Engineer: The target is 4a-hydroxytetrahydrobiopterin dehydratase from Dothideomycetes: MQPKIATGEDENKVKSELEELVSSGWQLDKNEVQVAKTYHLASYRNVKFLSLEIMSRSQLKNHHPVLTTTVSSVTVHWTTHNPPGLTEKDTLMAKYCDNVAEIIGTVDPEESKKCGSAQSQI

The starting nanobody, numbered sequentially along its chain, is: QVQLVESGGGLVQAGGSLRLSCAASGIIFVLSEMAWYRQDPGKQRALVARIAISGNTKYDDSVKGRFTISRDNAKNTVHLQMNSLKPEDTAVYYCNARSLGLEGQYWGQGTQVTVSS

Computed backbone of the complex, before any changes:
């Protein structure tokens, strides 16, 4: 794994934080410049709660993700554009997402499929 | 002001049961994850059980099958039913809350559970 860390970052610190995130289910993209994770929720209300919390924190920290929602899931991508690459802003926001998802409560992907949301993706 | 007030601790014989309760005020309870932690002398607090906004629960492996966490959103309370108690369960138990939109955690004052052999 060779993450592309932005110029000016403490590379060892960011790599260590990325390793922790990968162990919690985050994945580097094929270009190794962003991390992403999909959360599965038991209800659309919880999809809204998670999305709103992420957006509110993003506004507060002036660091914004790509968010994709379905009726039962939220996918979040973090990267930094200036300077380009992965930064501690990305790893801190990813950890925040995990903390909020834990507070709300997530379900396994198989449980999300029982609600029919995975079938509608096609 | 957030207040978490635990009750229901005490002395019980091994194999017995206790039910801990935590009354919460000053938070939006339905938007809060609730949890029970324990603290042994000289150690940091360790998670025992948590219950998410969704109602999903998680337990420390040592208490699975013996303890049950539950919440009553109408009364703003969280409970820990502790069955088949062992002397190793002796500790101070703390109620904990994490609310959406807030940073940090809130703690109760703790309640002593003592299990005699």
């Amino acid at each position: 794994m060779q993450p592309k860390i932005a110029t000016g970052e403490d590379e060892n610190k960011v790599k260590s934080e990325l390793e922790e995130l990968v162990s919690s289910g985050w994945q580097l993209d094929k270009n190794e410049v962003q991390v992403a994770k999909t959360y599965h929720l038991a209800s659309y209300r919880n999809v809204k709660f998670l999305s709103l919390e992420i957006m509110s924190r993003s506004q507060l920290k002036n660091h914004h993700p790509v968010l994709t929602t379905t009726v039962s899931s939220v996918t979040v991508h973090w990267t930094t554009h200036n300077p380009p690459g992965l930064t501690e802003k990305d790893t801190l926001m990813a950890k925040y997402c995990d903390n909020v998802a834990e507070i709300i409560g997530t379900v396994d992907p198989e449980e999300s499929k029982k609600c029919g949301s995975a079938q509608s993706q096609i | 002001q957030v207040q978490l007030v635990e009750s229901g601790g005490g002395l019980v014989q091994a194999g017995g049961s206790l039910r801990l309760s935590c009354a919460a005020s000053g938070i939006i309870f339905v938007l809060s994850e609730m949890a029970w932690y324990r603290q042994d002398p000289g150690k940091q607090r360790a998670l025992v059980a948590r219950i998410a906004i969704s109602g999903n629960t998680k337990y420390d492996d040592s208490v699975k099958g013996r303890f049950t966490i539950s919440r009553d959103n109408a009364k703003n309370t969280v409970h820990l039913q502790m069955n088949s108690l062992k002397p190793e369960d002796t500790a101070v138990y703390y109620c904990n809350a994490r609310s959406l939109g807030l940073e940090g955690q809130y703690w109760g004052q703790g309640t002593q559970v003592t299990v005699s052999s």

Analyst: Every structure and binding outcome here is a model's prediction, not a measurement.

Engineer: Would the nanobody bind less well with aspartate in place of Ser54, in CDR2?

Analyst: Yes, far less well, as predicted. Ser54 hydrogen-bonds to the backbone of target Ile104, and the variant has no reliable bound structure. A charge may be awkward there in this design.

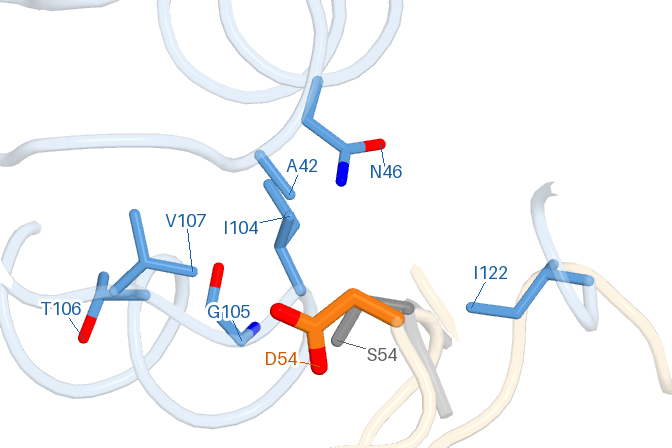
Aspartate replacing Ser54 near target Ile104, Gly105 and Thr106, with the old side chain gray, the new one orange and target residues blue. Dashes in these pictures mark polar contacts in a single prediction; a bond that most other predictions lack is treated as absent in the text.

Engineer: Is the variant with valine in place of Gly101, in CDR3, a poorer binder?

Analyst: Yes, it is predicted to be much poorer. The glycine's backbone hydrogen-bonds to target Glu53. With valine the model cannot place the binder confidently, perhaps because a branched side chain hinders the loop's shape.

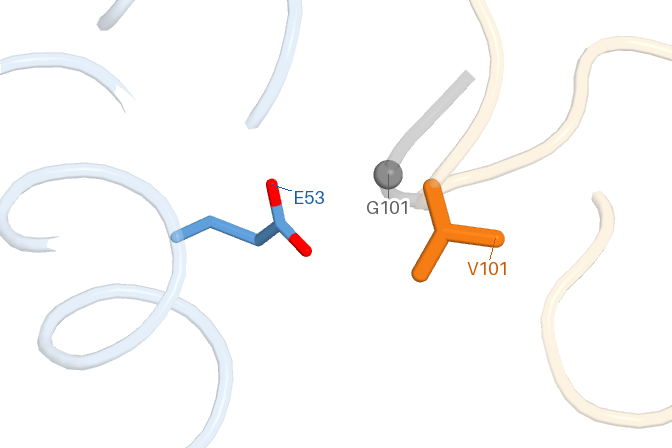
Valine replacing Gly101 near target Glu53.

Engineer: Tighter or looser with leucine in place of Glu33, in CDR1, together with aspartate in place of Ser54?

Analyst: Tighter, by prediction, so this becomes the best design so far. Glu33 puts a negative charge close to target Glu102. Leucine removes it and packs against both Glu102 and Ile103. Asp54 keeps the backbone bond to target Ile104 and rests against that residue and Gly105. Since aspartate alone fares badly, I infer that leucine makes the difference, probably by relieving repulsion.

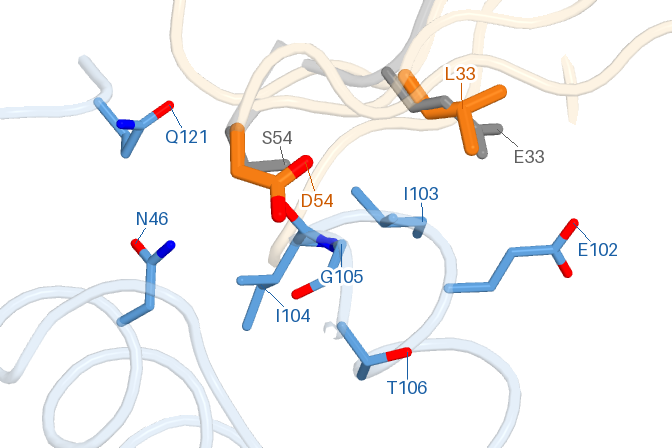
Leucine replacing Glu33 and aspartate replacing Ser54, near target Glu102 through Thr106.

Engineer: How do serine in place of Asn56, in CDR2, and aspartate in place of Glu103, in CDR3, alter the interaction?

Analyst: The predicted interaction is enhanced, and both mutations carry forward. Position 56 goes from grazing target Thr106 to grazing Gly105, while the shorter Asp103 preserves the salt bridge to target Arg57. Binder Leu100 regains contact with target Phe49, and Gly101 its bond to target Glu53. CDR3 may sit better, but neither mutation can take the credit alone.

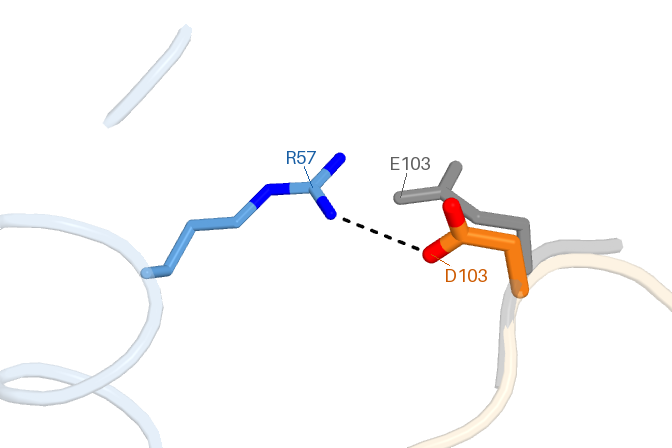
Aspartate replacing Glu103 near target Arg57.

Engineer: Give me a call on threonine in place of Ser32, in CDR1: keep, cut or indifferent?

Analyst: Cut; predicted binding worsens. Neither residue touches the target steadily, yet binder Leu31 loses target Phe49, and Gly101 loses target Glu53. The added methyl group may shift the loops.

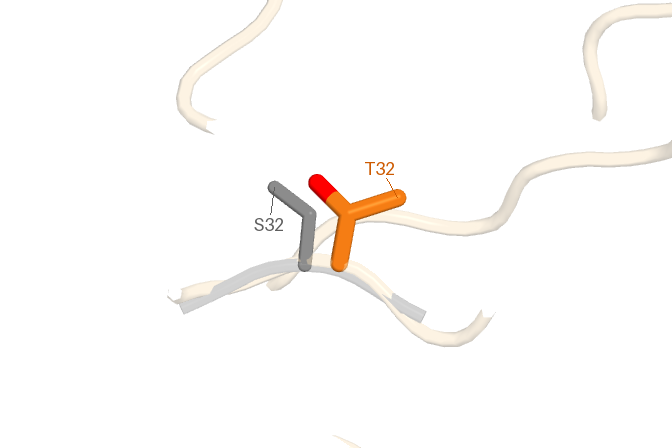
Threonine replacing Ser32, with no target residue close enough to draw.

Engineer: Would serine in place of Arg98, in CDR3, bind less well than the best design so far?

Analyst: Yes, far less well in the model. The arginine hydrogen-bonds to target Asn99, forms a salt bridge with Glu102 and lies against Ile103. Serine has neither its reach nor its charge, which probably explains why no dependable complex emerges.

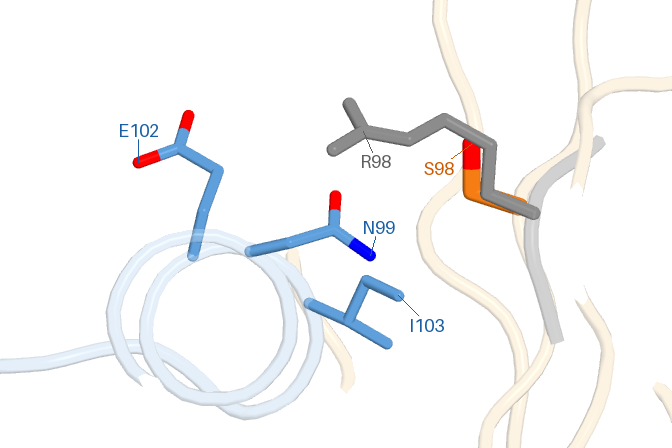
Serine replacing Arg98 near target Asn99, Glu102 and Ile103.

Engineer: Is the variant with isoleucine in place of Leu33 and aspartate in place of Arg98 a poorer binder?

Analyst: Yes, much poorer by prediction, with its placement uncertain. Both original residues contact target Glu102 and Ile103. Aspartate would turn attraction to Glu102 into repulsion. That is a plausible cause, though isoleucine's share is unknown.

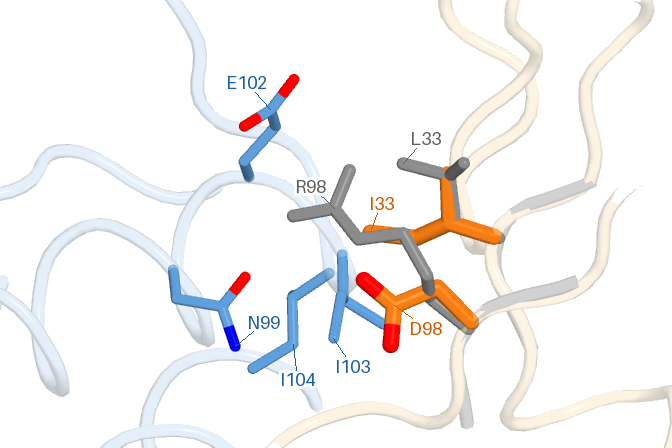
Isoleucine replacing Leu33 and aspartate replacing Arg98, overlaid on the earlier design's pose near target Asn99, Glu102, Ile103 and Ile104.

Engineer: Tighter or looser with valine in place of Arg50, in CDR2?

Analyst: Much looser, the model says. Arg50 also forms a salt bridge with target Glu102, whereas short, uncharged valine makes no lasting contact. That glutamate appears to need both arginines.

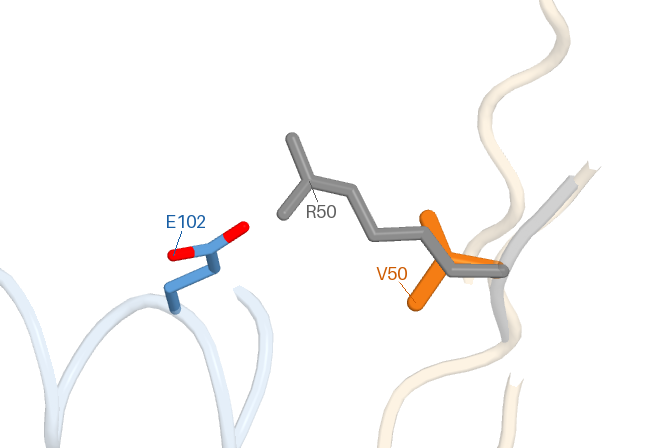
Valine replacing Arg50 near target Glu102.

Engineer: What do valine in place of Arg98 and leucine in place of Gly101 do to the interaction?

Analyst: The predicted interaction is greatly diminished, and no trustworthy bound arrangement remains. Valine cannot supply arginine's bonds to target Asn99 and Glu102, and leucine adds bulk where glycine meets target Glu53. Single mutations at each position also do badly, so either could be responsible.

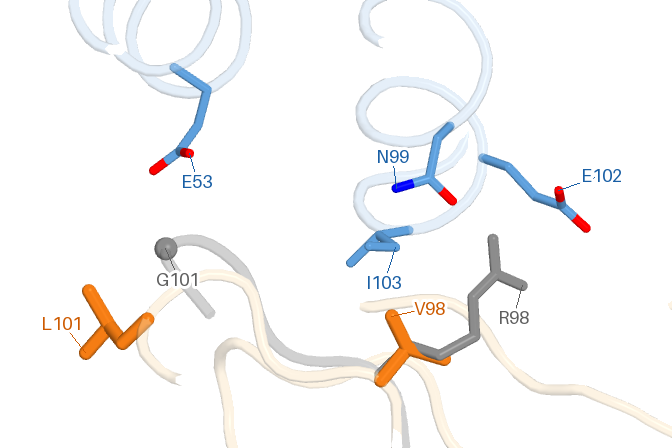
Valine replacing Arg98 and leucine replacing Gly101, overlaid on the earlier design's pose near target Glu53, Asn99, Glu102 and Ile103.

Engineer: Keep, cut or indifferent on serine in place of Val30, in CDR1?

Analyst: Keep; predicted binding improves, making this the best design so far. Neither residue has a steady contact with the target, so the contacts do not explain the gain.

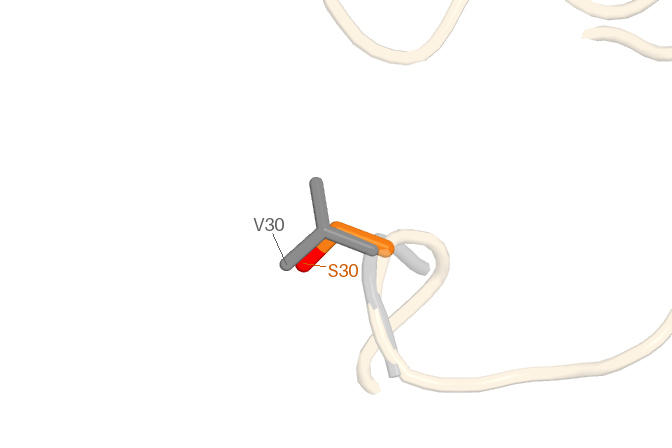
Serine replacing Val30, with no target residue close enough to draw.

Engineer: Would tryptophan in place of Ser56, with glycine in place of Ser99 in CDR3, bind less well?

Analyst: Yes, the predicted drop is large. Ser56 only brushes target Gly105, while tryptophan packs against Val107; position 99 still just skims target Ile103. Binder Ile53 gains target Phe49, and Leu100 trades target Ile104 for Val100. However, Gly101's bond to target Glu53 and Asp103's salt bridge to target Arg57 both disappear. The new packing seems to come at the cost of CDR3's polar anchors.

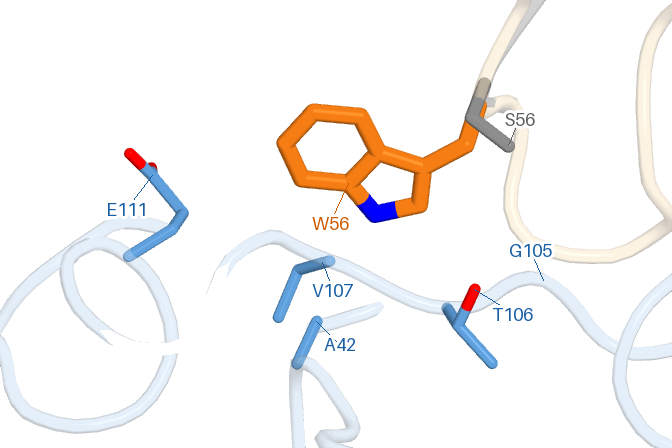
Tryptophan replacing Ser56 near target Gly105, Thr106 and Val107.

Engineer: Is the variant with leucine in place of Ile53, in CDR2, and methionine in place of Arg98 a poorer binder?

Analyst: Yes, it is modelled as far poorer. Leucine retains isoleucine's backbone bond to target Ile103 and its packing against Ile103 and Ile104. Methionine still touches target Ile103 but gives up the bonds to Asn99 and Glu102. Binder Leu100 gains target Val100, while Asp54 loses its packing on target Ile104 and Gly101 its bond to Glu53. A long, greasy side chain seems no substitute for arginine, although leucine may contribute to the loss.

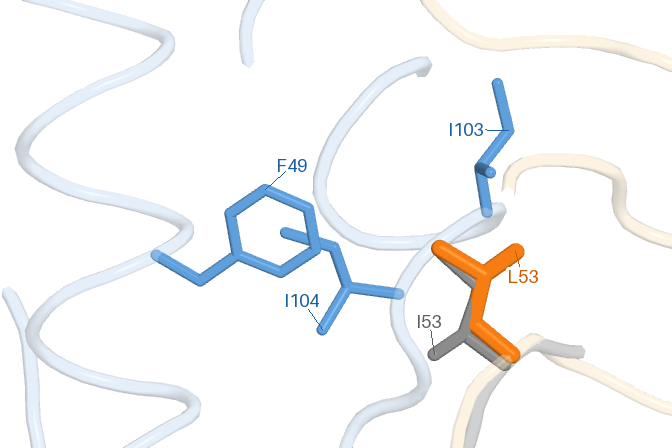
Leucine replacing Ile53 near target Phe49, Ile103 and Ile104.

Engineer: Tighter or looser with arginine in place of Leu100 and histidine in place of Asp103, both in CDR3?

Analyst: Predicted to be much looser, without a credible docking position. Leu100 nestles among target Phe49, Glu53, Ile103 and Ile104, a mostly nonpolar patch that probably suits a charge poorly. Histidine also removes the negative partner of target Arg57. Their effects cannot be separated.

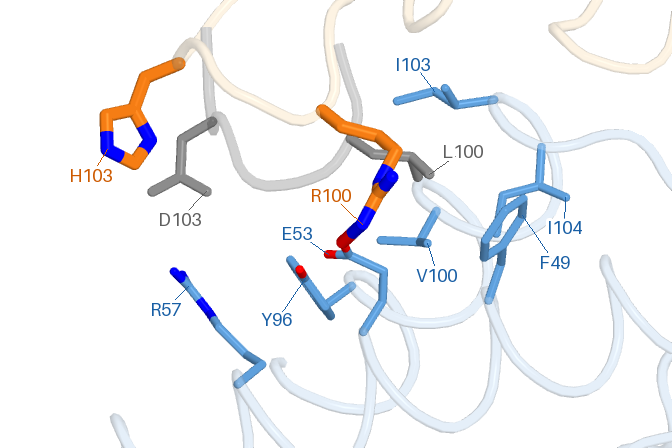
Arginine replacing Leu100 and histidine replacing Asp103, near target Phe49, Glu53, Arg57, Ile103 and Ile104.

Engineer: How do leucine in place of Asp54 and tyrosine in place of Leu100 change the interaction?

Analyst: It is sharply diminished in the prediction, and the bound structure is uncertain. Asp54 lies against target Ile104 and Gly105, where a larger nonpolar residue may fit badly. Tyrosine may be too bulky for Leu100's spot beside target Phe49. Either could be the cause.

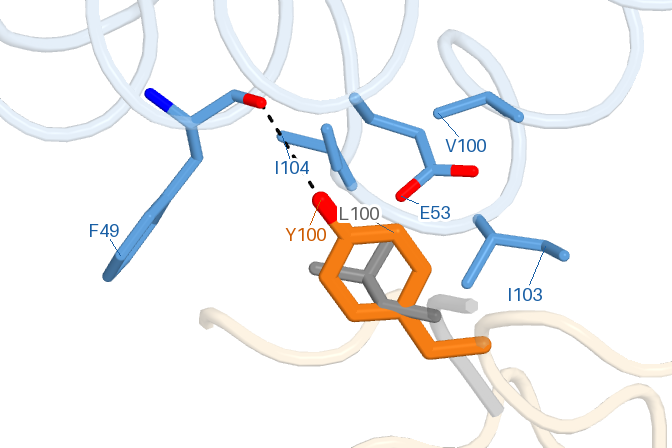
Tyrosine replacing Leu100 near target Phe49, Glu53, Val100, Ile103 and Ile104.

Engineer: What is your call on leucine in place of Ser56 and isoleucine in place of Ser99?

Analyst: Cut; predicted binding worsens greatly. Leucine packs against target Gly105 and Thr106, more contact than serine makes, and isoleucine only grazes target Ile103, as before. Yet Asp54 stops packing against target Ile104, and Gly101 loses target Glu53. Added bulk at either site may unseat neighbouring residues.

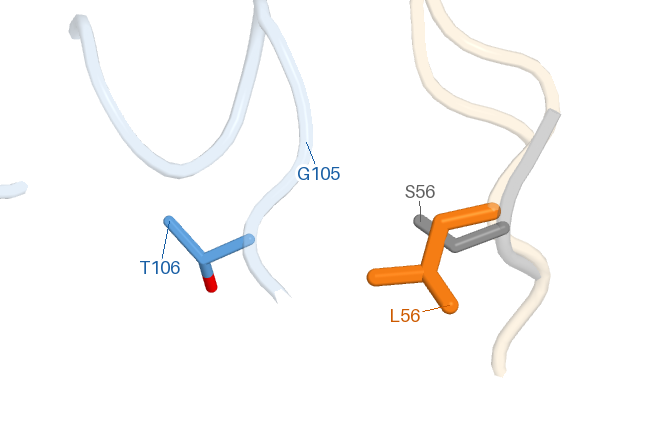
Leucine replacing Ser56 near target Gly105 and Thr106.

Engineer: Would lysine in place of Ser56 and asparagine in place of Ser99 bind less well?

Analyst: Yes, far less well by prediction. Lysine trades a light touch on target Gly105 for light touches on Thr106 and Val107, and asparagine still only brushes target Ile103. Gly101's bond to target Glu53 goes, as in every variant replacing Ser99. That serine may help shape CDR3, but position 56 always changes alongside it, so the cause stays open.

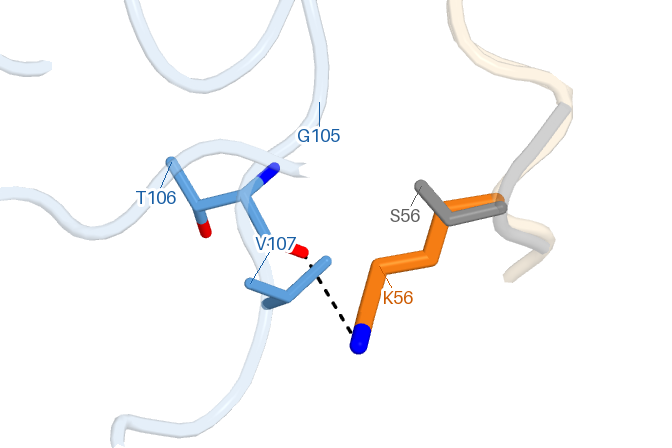
Lysine replacing Ser56 near target Gly105, Thr106 and Val107.

Engineer: Which design is best overall?

Analyst: The one carrying Ser30, Leu33, Asp54, Ser56 and Asp103. It is predicted to bind far better than the start, with a confidently modelled interface: QVQLVESGGGLVQAGGSLRLSCAASGIIFSLSLMAWYRQDPGKQRALVARIAIDGSTKYDDSVKGRFTISRDNAKNTVHLQMNSLKPEDTAVYYCNARSLGLDGQYWGQGTQVTVSS

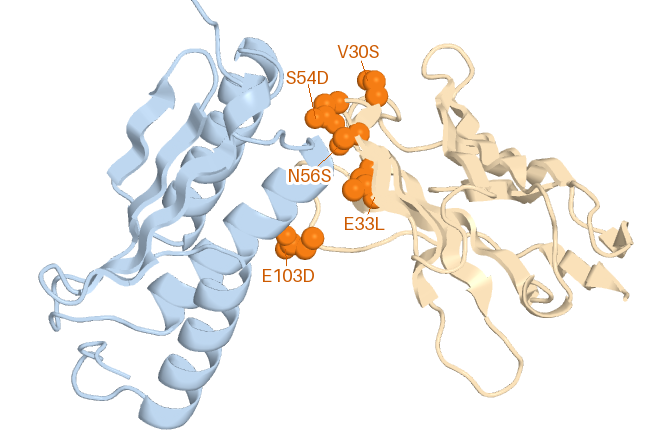
The final complex, with the target pale blue, the binder pale orange and side chains that differ from the start as orange spheres.

Engineer: What does this target want from a binder?

Analyst: The predictions favor positive partners for its helical Glu102, supplied by binder Arg50 and Arg98, with nonpolar Leu33 alongside. They favor an acidic residue at binder position 103 facing target Arg57. Aliphatic side chains at binder positions 31, 53 and 100 cover the patch formed by target Phe49, Ile103 and Ile104. Backbone hydrogen bonds complete the interface, from binder Ile53 and Asp54 to target Ile103 and Ile104, and from binder Gly101 to target Glu53.

On the binder, the predictions also favor serine at 30 and 32 and, less certainly, at 56 and 99. They argue against a negative charge near target Glu102, removing either arginine, enlarging Gly101, or gaining peripheral packing at the expense of CDR3's polar contacts. Asp54 is favored only in designs that also carry Leu33.